Scientist: The target is a Prolyl 4-hydroxylase alpha subunit Fe(2+) 2OG dioxygenase domain-containing protein from Hyphomicrobiales.

Target sequence: MFWTKGERVYDPKVREAYNCKWVDEDLAGLTCGLIGRHEKTAIARERVEPMEIVCYPPGNGSERHLDGPHRSHSIVYFLNGGYGGGELAFDSGEVFRNLPVGSAVVWQNGPEAWHACLPITSGFKWIVVSWVRHAHALGAEREIHAQFRPKVEAESA

Starting minibinder: MKKIERYKDEDGNEYIEIRNEDGKPIMMAAYPPYMKNPVMRRLIKKVLGLTDEELDELIEEEEE

Predicted complex (target, then binder):
Amino acid sequence: MFWTKGERVYDPKVREAYNCKWVDEDLAGLTCGLIGRHEKTAIARERVEPMEIVCYPPGNGSERHLDGPHRSHSIVYFLNGGYGGGELAFDSGEVFRNLPVGSAVVWQNGPEAWHACLPITSGFKWIVVSWVRHAHALGAEREIHAQFRPKVEAESA
Amino acid sequence: MKKIERYKDEDGNEYIEIRNEDGKPIMMAAYPPYMKNPVMRRLIKKVLGLTDEELDELIEEEEE
């Protein structure tokens, strides 16, 4: 099954990618485990937001940005290779490219964690992004979880 | 200068941990060994619409 069923909302002016929100309890558990290893402490499952599946076609990417102050950590799972460009690049100098399929990159969010997905030059890049909220930000969780229901995607233009 | 540490866990997953000069962890990359993580395999198959055979072909191409 492909994510080409037409159940997505596309807005190239806001994001140069295709995306879809998803809840997967096993992946949320994996995220908790990775963060727990990184932080040396257990992370409550309720801090894990619904994940986002992202596809970057050729010419697409993301401009440098921060993931938001309510989030303590971000995780990118790399689902495929065989594309050119698409480096996950941080202002602090780290660049992740050509990672083995199934790799993950975890980072702490903060004012120095500016990053981008450099433009895809060939092929398609597929990732899953998972975010972890600060415990003190769980009070806004209901607003974010209310947005978890799949949107009815507009027909592609 | 940032400190980079490589290690493996008991399941053979590989990690690269990056810490700042104060020793605070800032990033970690994790590499499941040859897609033996069943959660990652299931996720990739579901998102990309692949059979096990197609996924194994994808992994083989990345190993080279």

Colleague: All structures and outcomes here are computed predictions, not measurements.

Scientist: What does M27N/A29L/G49L do? Binder Met27 lies against target Phe90, Glu94, Phe96 and Trp107. Ala29 only grazes the target, and Gly49 makes no lasting contact.

Colleague: It ranks lower than its parent, the starting design, which stays the parent until a mutant outranks it. Asn27 keeps only target Phe96, Leu29 reaches target Leu99, and backbone hydrogen bonds to target Gln108 disappear. A short polar residue probably covers the aromatic patch poorly, though the mutations aren't separated.

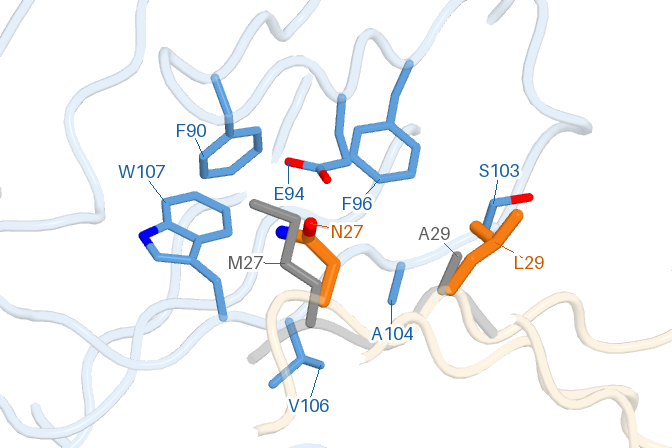
M27N/A29L near target Phe90, Phe96 and Trp107, with old side chains gray, new ones orange and target residues blue. In every panel, a dashed line is a polar contact in that particular model; the description keeps to bonds found in a majority of the models.

Scientist: And Y15G? That binder tyrosine rests against target Arg37 and hydrogen-bonds to it.

Colleague: The mutation is expected to hurt. Glycine loses both interactions, and its flexibility may also loosen the binder's second strand.

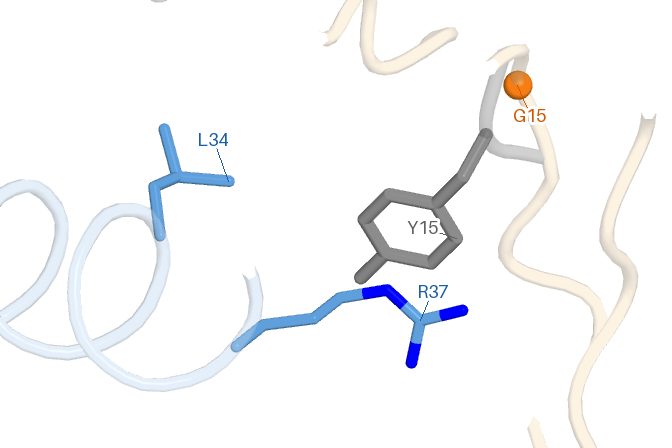
Y15G beside target Leu34 and Arg37.

Scientist: Ile44, in the binder's first helix, touches target Leu79. How does I44P fare?

Colleague: It ranks worse. Proline meets target Val101 instead, and binder Glu62 loses its hydrogen bond to target Gly81. Lacking a backbone amide hydrogen, proline likely distorts the helix.

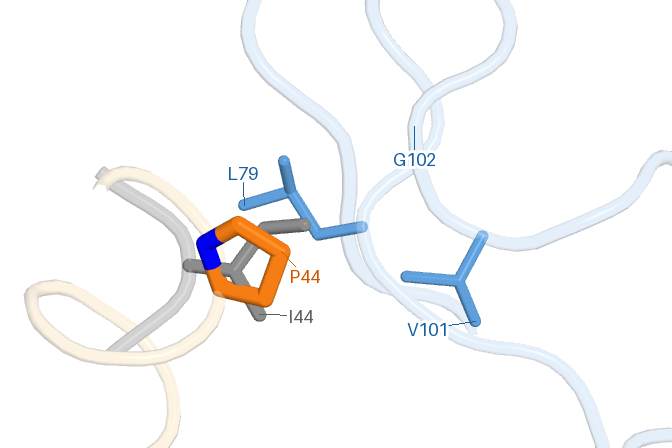
I44P with target Leu79, Val101 and Gly102.

Scientist: What about E10D/M28R/M35I? Binder Glu10 has no stable partner, Met28 touches target Leu34, Arg37 and His38, and Met35 touches target Val101.

Colleague: This mutant ranks lower. Asp10 stays free and Ile35 keeps its contact. Arg28 retains the backbone pairing with target Val106 but loses the side-chain packing and sits near target Arg37. Charge repulsion is a plausible contributor.

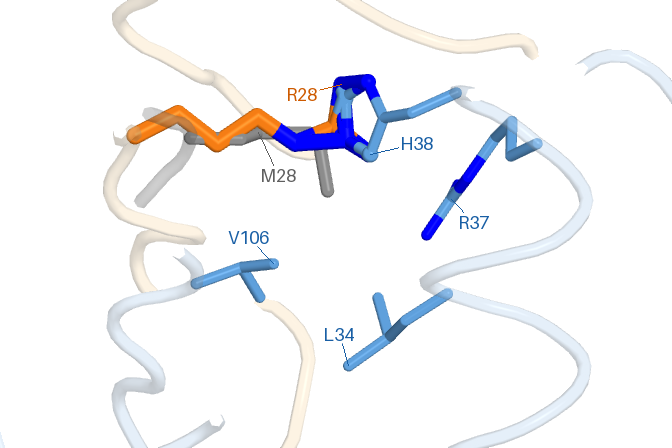
M28R among target Leu34, Arg37, His38 and Val106.

Scientist: Binder Leu48 leans on target Trp126. What happens with L48Q?

Colleague: The ranking hardly moves, so the parent stays. Glutamine leaves the tryptophan, touches target Asn80 and hydrogen-bonds to the backbone of target Leu79. Those contacts may offset the lost hydrophobic packing.

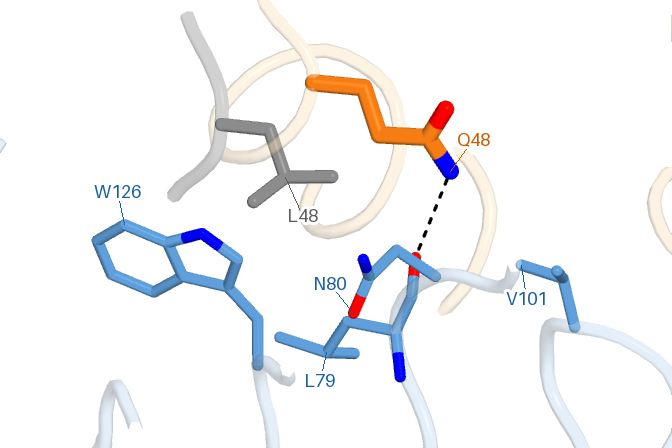
L48Q near target Leu79, Asn80 and Trp126.

Scientist: What does M27H do, where the binder's methionine covers the target's aromatic patch?

Colleague: It ranks worse. Histidine keeps target Phe90, Glu94 and Phe96 and hydrogen-bonds to target Ser92, but loses Trp107. The patch seems to prefer a flexible, nonpolar chain to a polar ring.

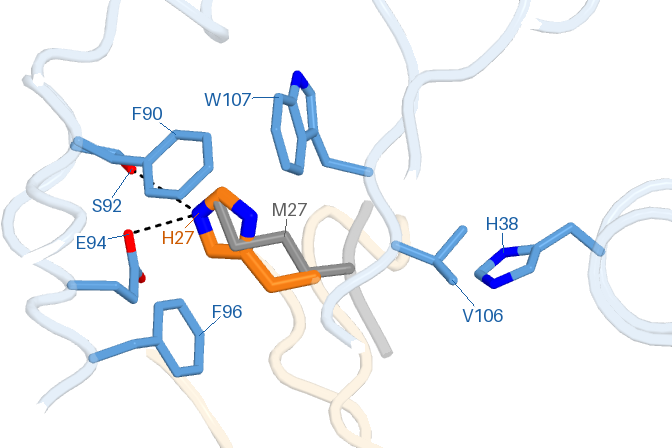
M27H with target Phe90, Ser92, Phe96 and Trp107.

Scientist: Consider E17K/P32A/L48Y. Binder Glu17 hydrogen-bonds to target His38, while Pro32 and Leu48 touch target Gly102 and Trp126, respectively.

Colleague: That ranks far lower. The binder cannot be placed reliably, so contacts can't explain the drop. The charge reversal, looser loop or bulkier ring could each contribute.

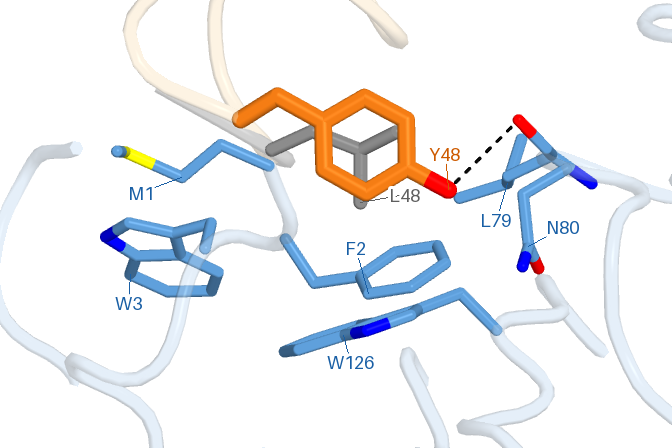
L48Y with target Leu79, Asn80 and Trp126.

Scientist: And V39F? The binder's valine sits against target Asp26 and Leu27.

Colleague: It is expected to hurt. Phenylalanine keeps only the aspartate, and binder Val47 loses target Trp22. The ring may be too large for the helix to settle as before.

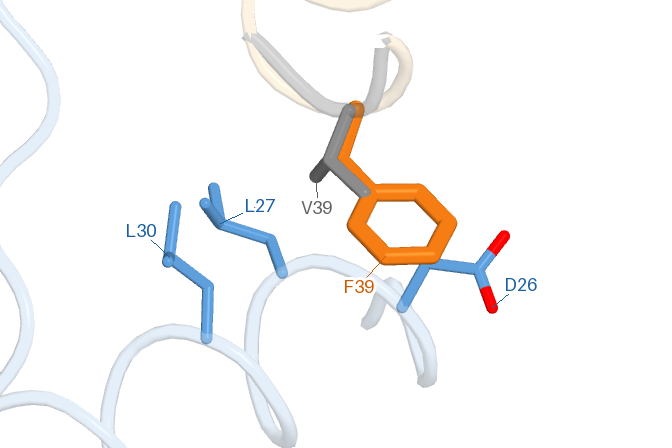
V39F beside target Asp26, Leu27 and Leu30.

Scientist: Binder Val47 nestles among target Trp22, Ile53, Leu79 and Trp126. How does V47I compare?

Colleague: It ranks about level and isn't kept. Isoleucine holds all of those except Trp22, suggesting that this hydrophobic pocket tolerates an extra methyl group without rewarding it.

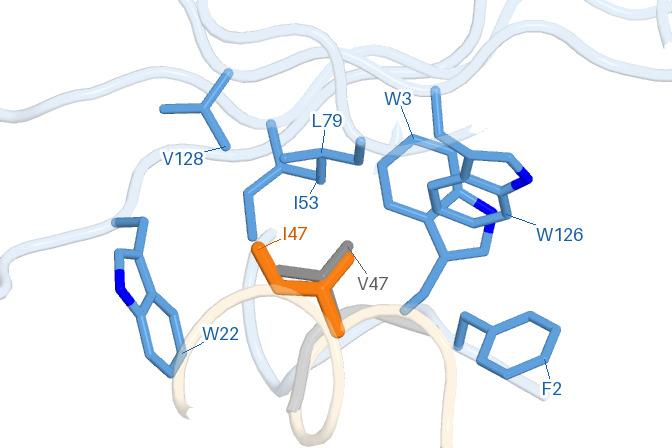
V47I among target Trp22, Ile53, Leu79 and Trp126.

Scientist: What of Y7T/M27R/R42M? Binder Tyr7 touches target Arg37, Met27 covers the aromatic patch, and Arg42 forms salt bridges with target Asp24 and Asp26.

Colleague: The mutant ranks worse. Thr7 hydrogen-bonds to target Arg37, while Arg27 gains polar contacts, including a salt bridge to target Glu94, but loses Phe96. Met42 gives up the aspartate bridges, and binder Asp9 loses its bridge to target Arg37. The losses apparently outweigh the gains, with no single mutation clearly responsible.

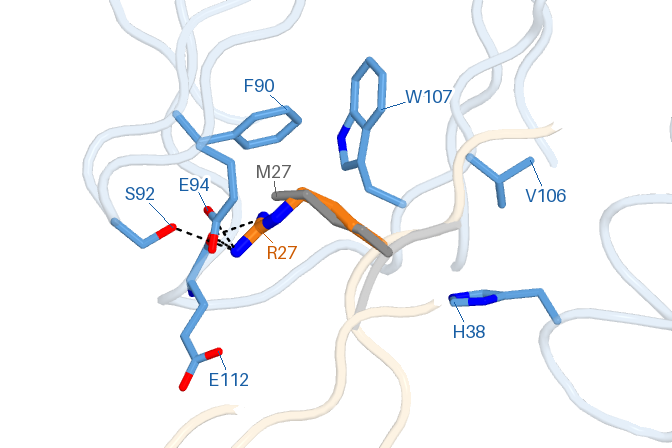
M27R near target Phe90, Ser92, Glu94 and Trp107.

Scientist: How about M28L/A29D/L58E? Binder Met28 lies against target Leu34, Arg37 and His38. Ala29 grazes target Phe96, Ala104 and Val105, and Leu58 touches target Asn80 and Val101.

Colleague: It ranks far worse. No dependable arrangement emerges, so any reason is a guess. Burying aspartate's charge beside nonpolar residues could be costly, but the other mutations may matter too.

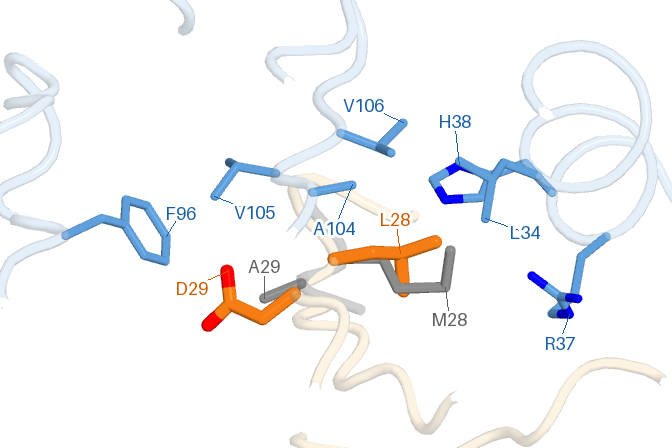
M28L/A29D with target Leu34, His38, Phe96 and Val105.

Scientist: And M28T/M35H/K46Y? Besides that same Met28, it replaces binder Met35, on target Val101, and Lys46, on target Trp22.

Colleague: The ranking is essentially unchanged, and the parent stays. Thr28 hydrogen-bonds to target His38 and keeps the backbone pairing, His35 loses contact, and Tyr46 still meets the tryptophan. The new hydrogen bond may compensate for lost packing.

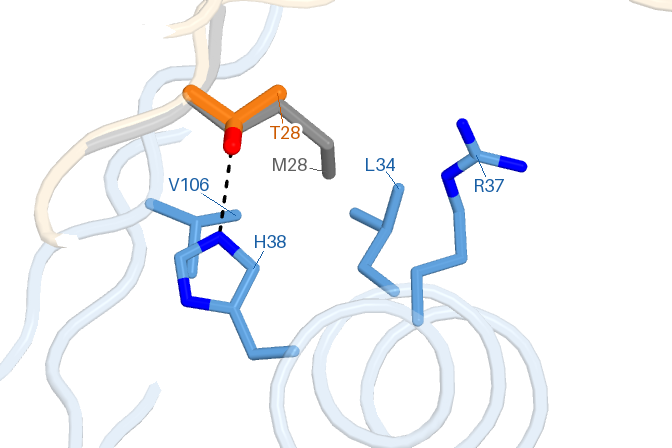
M28T near target Leu34, Arg37, His38 and Val106.

Scientist: Tyr34, in a binder loop, has no consistent target contact. What does Y34R do?

Colleague: It ranks higher and becomes the parent. Arg34 has no consistent contact either, but binder Glu62 now touches target Pro100 and moves its hydrogen bond from the backbone of target Gly81 to that of Val101. The effect may be indirect; the contacts don't settle it.

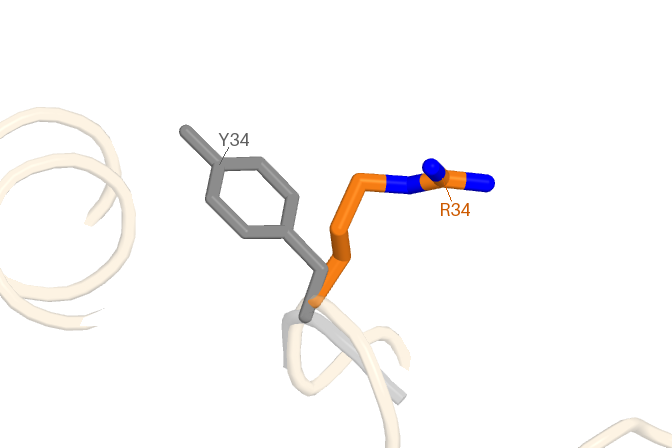
Y34R, with no target residue near enough to draw.

Scientist: What about L58I, in the binder's second helix? The leucine touches target Asn80 and Val101.

Colleague: It is expected to help, and joins Y34R in the parent. Isoleucine only brushes target Val101, so added contact doesn't explain the gain. Its branched shape might alter how the binder's helices fit together.

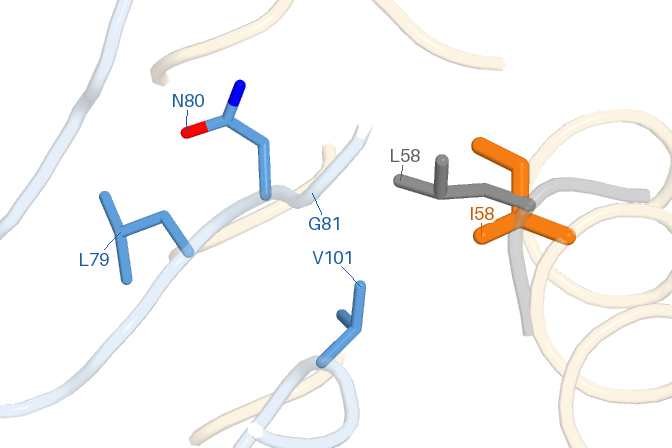
L58I beside target Asn80 and Val101.

Scientist: And P32L/P33N/L50I? In this parent, binder Pro32 touches target Gly102 and Ser103, while Pro33 and Leu50 have no regular target partners.

Colleague: This mutant ranks better, and all three mutations carry forward. Leu32 reaches target Leu30, while binder Met40 shifts from that residue to target Gly102. Binder Arg34 now lies against target Val101 and hydrogen-bonds to its backbone. Removing the prolines may let the loop fit more closely, though no mutation is tested alone.

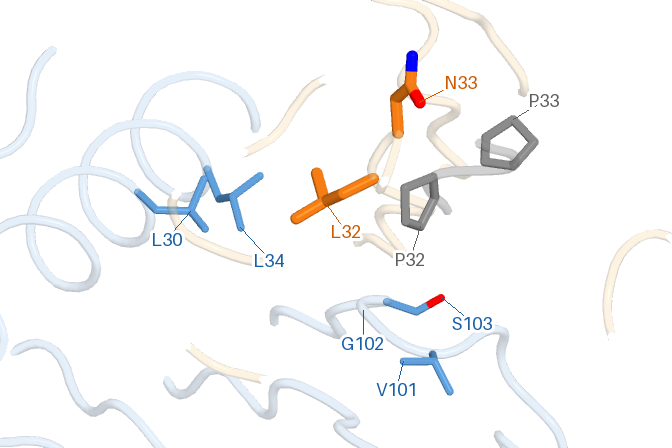
P32L/P33N near target Leu30, Val101, Gly102 and Ser103.

Scientist: Binder Arg42 still pairs with target Asp24 and Asp26. How does R42K do?

Colleague: It ranks about the same, so arginine stays. Lysine preserves the salt bridges, suggesting that positive charge matters more here than exact shape.

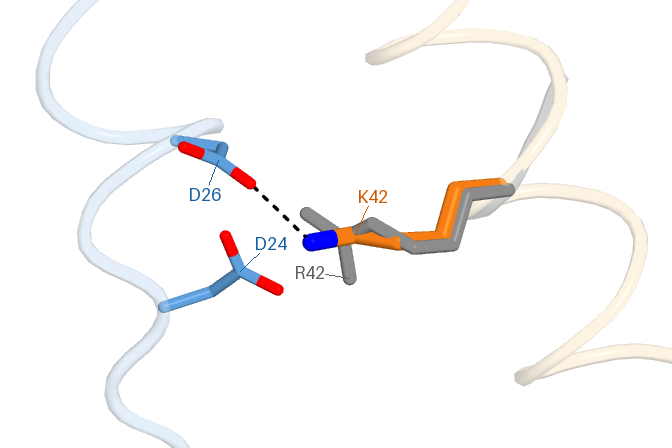
R42K with target Asp24 and Asp26.

Scientist: What does M40R do? The binder's methionine rests against target Tyr77 and Gly102.

Colleague: It ranks far lower than the parent. Arginine keeps the glycine contact but loses the tyrosine, and probably puts a charge in a largely nonpolar site with nothing to balance it.

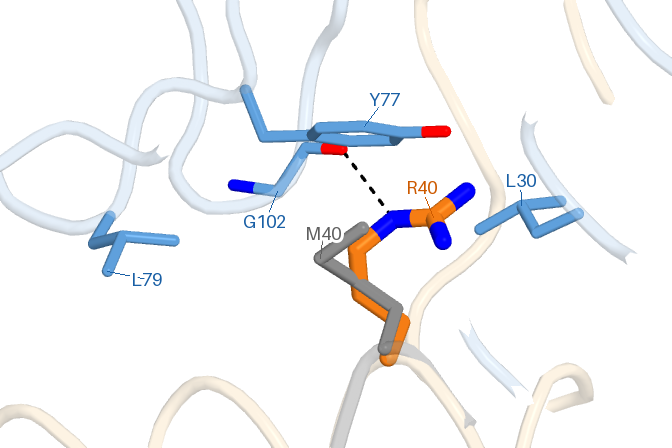
M40R among target Leu30, Tyr77, Leu79 and Gly102.

Scientist: Which design ranks highest overall?

Colleague: The one carrying P32L/P33N/Y34R/L50I/L58I. It ranks far better than the start, and its interface is predicted with confidence.

Its sequence: MKKIERYKDEDGNEYIEIRNEDGKPIMMAAYLNRMKNPVMRRLIKKVLGITDEELDEIIEEEEE

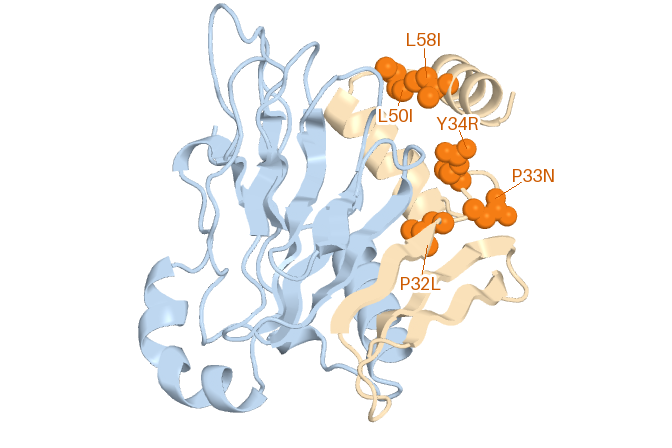
The final complex, with the target pale blue, the binder pale orange and side chains that differ from the start as orange spheres.

Scientist: So what does this target want from a binder?

Colleague: The predictions favor a binder strand whose residues 26, 28 and 30 pair with the backbone of target Gln108, Val106 and Ala104. Flexible, nonpolar Met27 covers the aromatic patch, and binder Tyr15 holds target Arg37. The binder's first helix supplies small Val39, nonpolar Met40, a positive charge at 42 for the target's aspartates, and valine or isoleucine at 47 for the pocket around target Trp126. The favored loop puts Leu32 on target Leu30 and Arg34 on target Val101, which binder Ile58 and Glu62 also touch.

They disfavor polar replacements at binder position 27, glycine at 15, a bulky ring at 39, arginine at 40 and proline at 44. Arginine at 28 and aspartate at 29 also look risky, although that evidence comes only from combined mutations.